# Fitting a Nanobody to Putative Phage Shock Protein E

The surface this nanobody covers combines a short helix, the tail that follows it, and neighbouring strands and loops, with aromatic and aliphatic side chains lying among positive charges. It belongs to putative phage shock protein E from Pseudomonadota. All structures and binding outcomes here come from computation, not measurement.

Target sequence: MSKLFQILFIGTTLISVTPLYAAAAQSAAGQTTQKSQSIWIDVRTLEEFNTGHLKGAVNIPHDQIAEKIRSISTDKTQQVNLYCHSGRRAESALQALKKLGYTNVVNHGSYQDLRKRFLH

Starting nanobody: ELQLVESGGGLVQAGGSLTVSCAASGFTFSTSEPGWSRQAPGKERELVAGIFPGGGTFYADTVKGRFTISRDNAKNTLYLQMNSLKPEDTAMYYCARAVFNPSSGSVRRYWGQGTQVTVSG

Numbering runs sequentially along each chain, without an antibody scheme. Mutated residues always belong to the binder, and the residues they touch belong to the target. Each trial is compared with the working design, the best so far.

## 1. Pro53Tyr and Arg109Tyr

Pro53 in CDR2 hydrogen-bonds through its backbone to Ser38 and Trp40, while Arg109 in CDR3 bonds to the backbone of Lys116, Arg117 and Leu119. What happens if both become tyrosine?

Predicted binding is weaker, and the start remains the working design. No reliable pose emerges. Losing proline's rigidity or arginine's hydrogen bonds could be responsible.

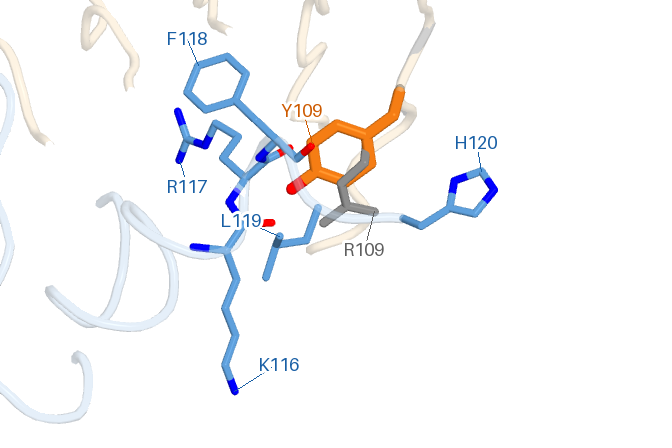
Arg109Tyr overlaid on the earlier pose, with the old side chain gray, the new one orange and target residues Lys116 to His120 blue. Each close-up shows one of several predicted models, with close polar atoms joined by dashes; the description keeps to bonds found in a majority of the models.

## 2. Phe52Trp and Val107Glu

Phe52 in CDR2 nestles against Trp40, Leu54, Leu114 and Arg117, and Val107 in CDR3 also meets Arg117. How do a larger ring and an acid fare in their places?

Predicted binding is greatly reduced, and the pair is dropped. The binder cannot be placed with confidence, and either mutation might be the cause.

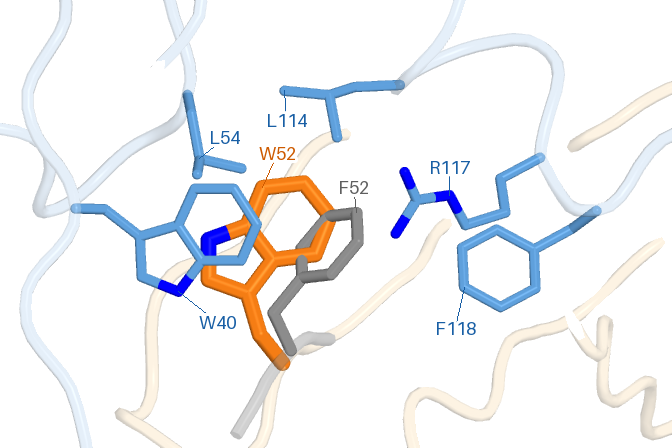
Phe52Trp overlaid on the earlier pose, among target Trp40, Leu54, Leu114 and Arg117.

## 3. Val107Glu

Given that Val107 lies against positively charged Arg117, what does glutamate do alone?

By the model, this variant is far less likely to bind, so valine stays. Its pose is uncertain, but valine may suit the nonpolar stem of Arg117, where burying a charge would be costly.

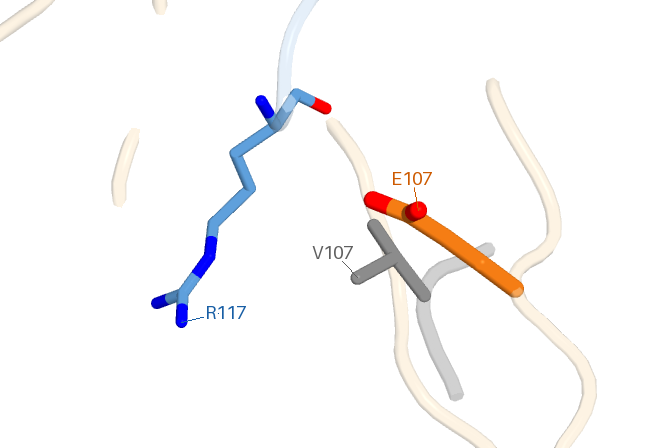
Val107Glu overlaid on the earlier pose, beside target Arg117.

## 4. Glu33Gln

Glu33 in CDR1 forms a salt bridge with Arg117 and rests against Phe118. What follows when glutamine keeps the shape but removes the charge?

Predicted binding is reduced, and glutamate is retained. There is no dependable structure to inspect, though so conservative a swap suggests that the charge matters.

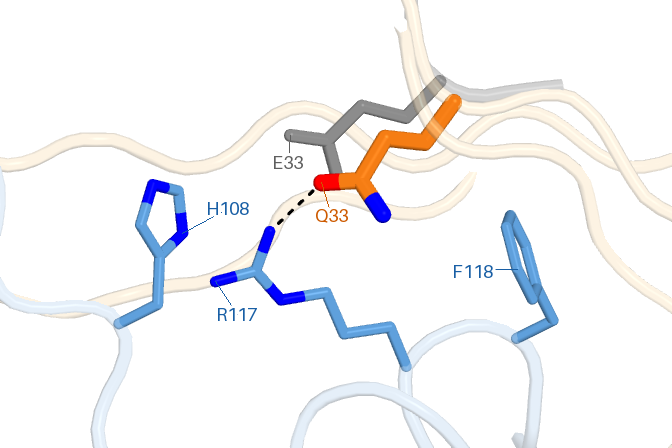
Glu33Gln with target His108, Arg117 and Phe118.

## 5. Pro34Met

Pro34 in CDR1 only grazes Phe118. Does methionine make a difference?

Predicted binding is much stronger, and Pro34Met joins the working design. Methionine also makes little contact, while Phe118 gains the binder's Ala96 as a partner and loses its Leu47. These shifts hardly explain so large a gain; removing proline may relieve backbone strain.

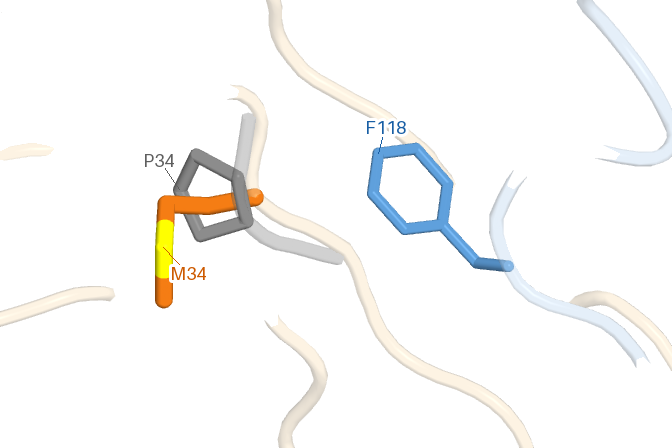
Pro34Met beside target Phe118.

## 6. Gly56Leu and Val107Glu

The binder's Gly56, in CDR2, brushes Leu54 and Lys55, and Val107 still meets Arg117. What comes of leucine at the first site and glutamate at the second?

Predicted binding is far weaker, and neither is kept. Leu56 reaches the target's Trp40, Leu54, Gly56 and Ala57, and Glu107 forms a salt bridge with Arg117. However, hydrogen bonds from binder Pro53 to Trp40 and binder Arg109 to Lys116 disappear. Trial 3 makes glutamate the likelier culprit, despite its salt bridge.

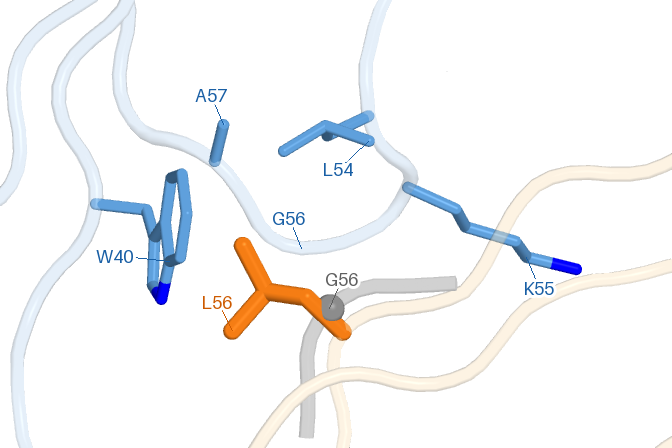
Gly56Leu with target Trp40 and Leu54 to Ala57.

## 7. Thr57Glu and Arg109Asp

Thr57 in CDR2 pairs backbone to backbone with Lys55, and Arg109 bonds to the main chain where the target's helix ends. How are two acids received?

Predicted binding is essentially unchanged, so the working design stands. Glu57 keeps the backbone bond and leans on Lys55. Asp109 contacts Phe118 and His120 and bonds to the backbone of Leu119 and His120. Both sites may be adaptable, or their effects may cancel.

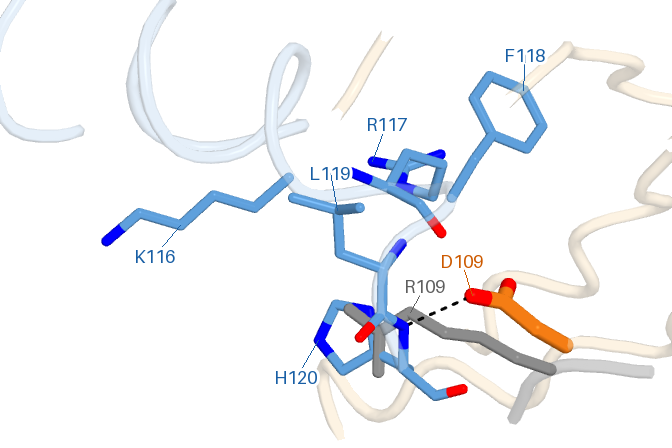
Arg109Asp with target Lys116 to His120.

## 8. Thr57Val and Ala96Leu

Thr57 holds its backbone bond to Lys55, and Ala96 in CDR3 touches Phe118. What if both become more hydrophobic?

The model finds binding less likely, and both are set aside. Val57 keeps the bond and adds contact with Lys55. Leu96 still meets Phe118, but the binder's framework Trp111 no longer does, suggesting that leucine crowds it out.

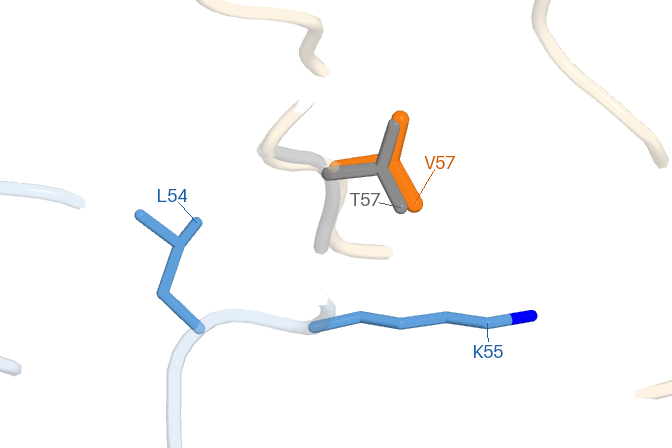
Thr57Val beside target Leu54 and Lys55.

## 9. Phe58Tyr

Phe58 in CDR2 sits among Leu54, Leu114, Arg115 and Phe118. What does one added hydroxyl do?

It sharply reduces predicted binding and is rejected. No trustworthy pose results, but a polar group could lack a hydrogen-bond partner in these largely nonpolar surroundings.

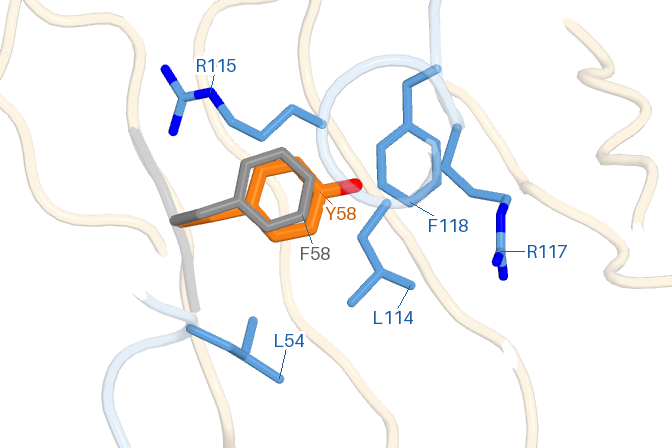
Phe58Tyr overlaid on the earlier pose, among target Leu54, Leu114, Arg115 and Phe118.

## 10. Gly56Glu

The binder's Gly56 lies at the fringe of Leu54 and positively charged Lys55. How does glutamate fare here?

Predicted binding is weaker, so glycine remains. The binder adopts a different pose, in which Glu56 hydrogen-bonds to Gln112. Perhaps the original arrangement cannot accommodate the acid.

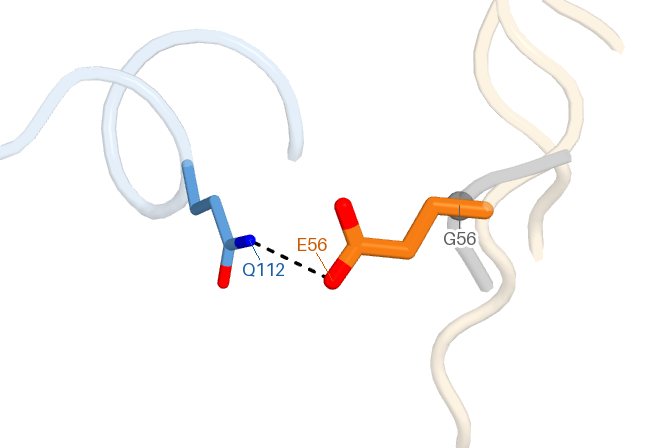
Gly56Glu near target Gln112, with the old binder overlaid on the new pose.

## 11. Glu33Arg

Glu33 still pairs with Arg117 and touches Phe118. What does reversing its charge do?

Binding becomes far less likely by the model, and Glu33 stays. The pose is unresolved, but repulsion from Arg117 would explain why arginine costs more than neutral glutamine does.

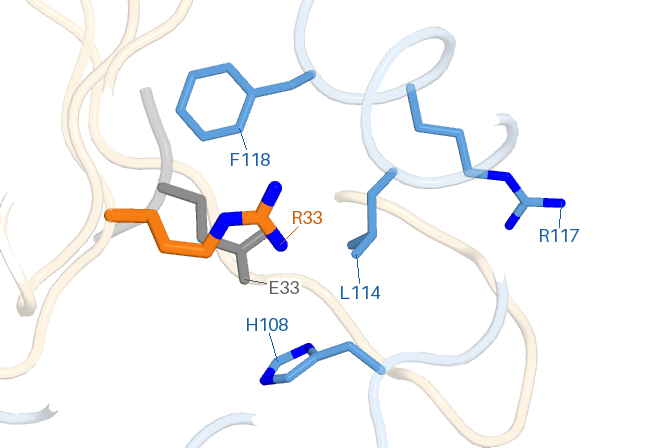
Glu33Arg with target His108, Leu114, Arg117 and Phe118.

## 12. Gly56Arg

What if the binder's Gly56, in faint contact with Leu54 and Lys55, becomes arginine?

Predicted binding is much weaker, with no convincing pose, and the mutation is discarded. Since both charges fare poorly here, length may be a shared problem, with repulsion from Lys55 adding to arginine's penalty.

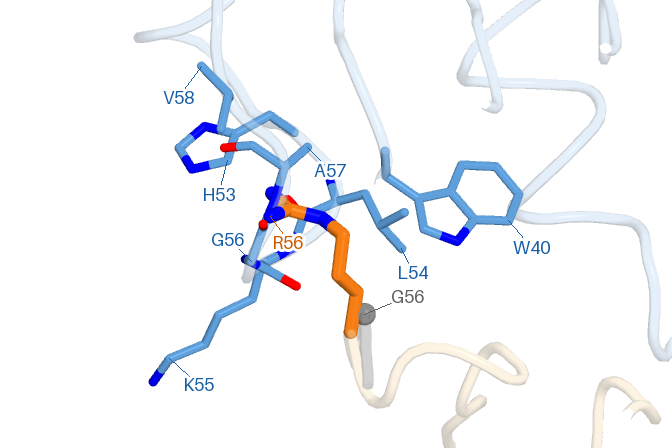
Gly56Arg overlaid on the earlier pose, near target Trp40 and His53 to Val58.

## 13. Gly56Ser and Phe58Val

The binder's Gly56 skims Leu54 and Lys55, while Phe58 contacts Leu54, Leu114, Arg115 and Phe118. What happens when the first grows and the second shrinks?

Predicted binding is improved, and both mutations enter the working design. Ser56 settles against Trp40 and Leu54 and hydrogen-bonds to the backbone of Lys55. The binder's Val58 keeps Leu54 and Arg115. Serine plausibly adds a bond with little bulk while valine preserves nonpolar contact, but neither can be credited separately.

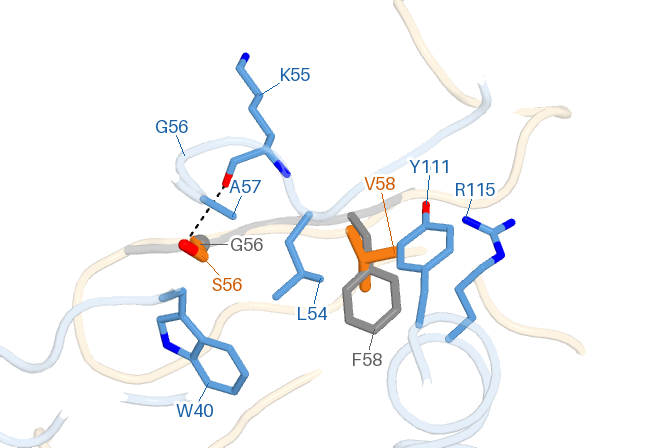
Gly56Ser and Phe58Val with target Trp40, Leu54, Lys55 and Arg115.

## 14. Gly35Pro and Phe52Leu

Gly35 in CDR1 scarcely reaches Phe118, and Phe52 now lies against Trp40, Leu54, Leu114 and Phe118. What do proline and leucine bring?

Predicted binding is heavily reduced, and neither is carried forward. Without a reliable pose the cause stays open: proline may distort the backbone, or leucine may underfill the ring's space.

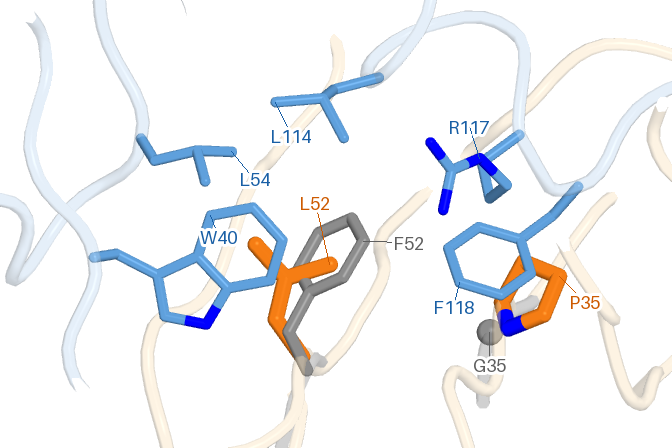
Gly35Pro and Phe52Leu overlaid on the earlier pose, with target Trp40, Leu54, Leu114 and Phe118.

## 15. Phe100Trp

Phe100 in CDR3 covers Val106, Asn107, His108 and Arg117. How does a broader ring do?

Predicted binding is weaker, so phenylalanine stays. Trp100 keeps these partners except Asn107, and the binder's Pro102 loses Val106. The extra bulk may nudge CDR3 away from the target's strand.

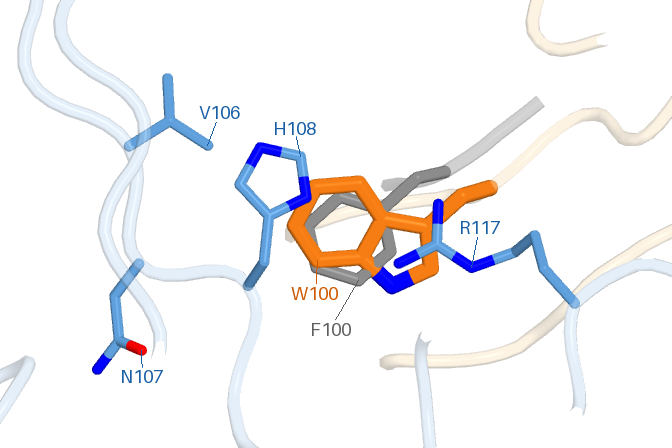
Phe100Trp with target Val106, Asn107, His108 and Arg117.

## What the target asks of a binder

The best design overall carries Pro34Met, Gly56Ser and Phe58Val, and its predicted binding is much stronger than the start's, with a confidently modelled interface.

Final sequence: ELQLVESGGGLVQAGGSLTVSCAASGFTFSTSEMGWSRQAPGKERELVAGIFPGGSTVYADTVKGRFTISRDNAKNTLYLQMNSLKPEDTAMYYCARAVFNPSSGSVRRYWGQGTQVTVSG

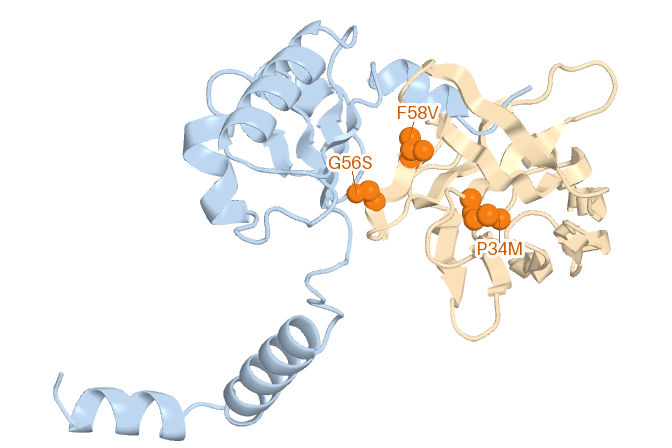
The final complex, with the target pale blue, the binder pale orange and the side chains from Pro34Met, Gly56Ser and Phe58Val as orange spheres.

The predictions favor an acid at binder position 33 facing target Arg117, with nonpolar Ala98, Phe100 and Val107 around that same arginine. They favor methionine over proline at 34. In the preferred design, Phe52 covers the patch formed by Trp40, Leu54, Leu114 and Phe118, accompanied by small, polar Ser56 and nonpolar Val58. Backbone hydrogen bonds from Pro53, Thr57 and Tyr59 anchor CDR2, while Arg109 and Trp111 hold the target's tail.

On the binder, the predictions disfavor removing or reversing the charge at 33, long charged side chains at 56, tyrosine at 58, tryptophan at 100 and glutamate at 107. Proline at 35, leucine at 96, tyrosine at 109 and replacements for Phe52 or Pro53 also look risky, although that evidence comes only from paired mutations.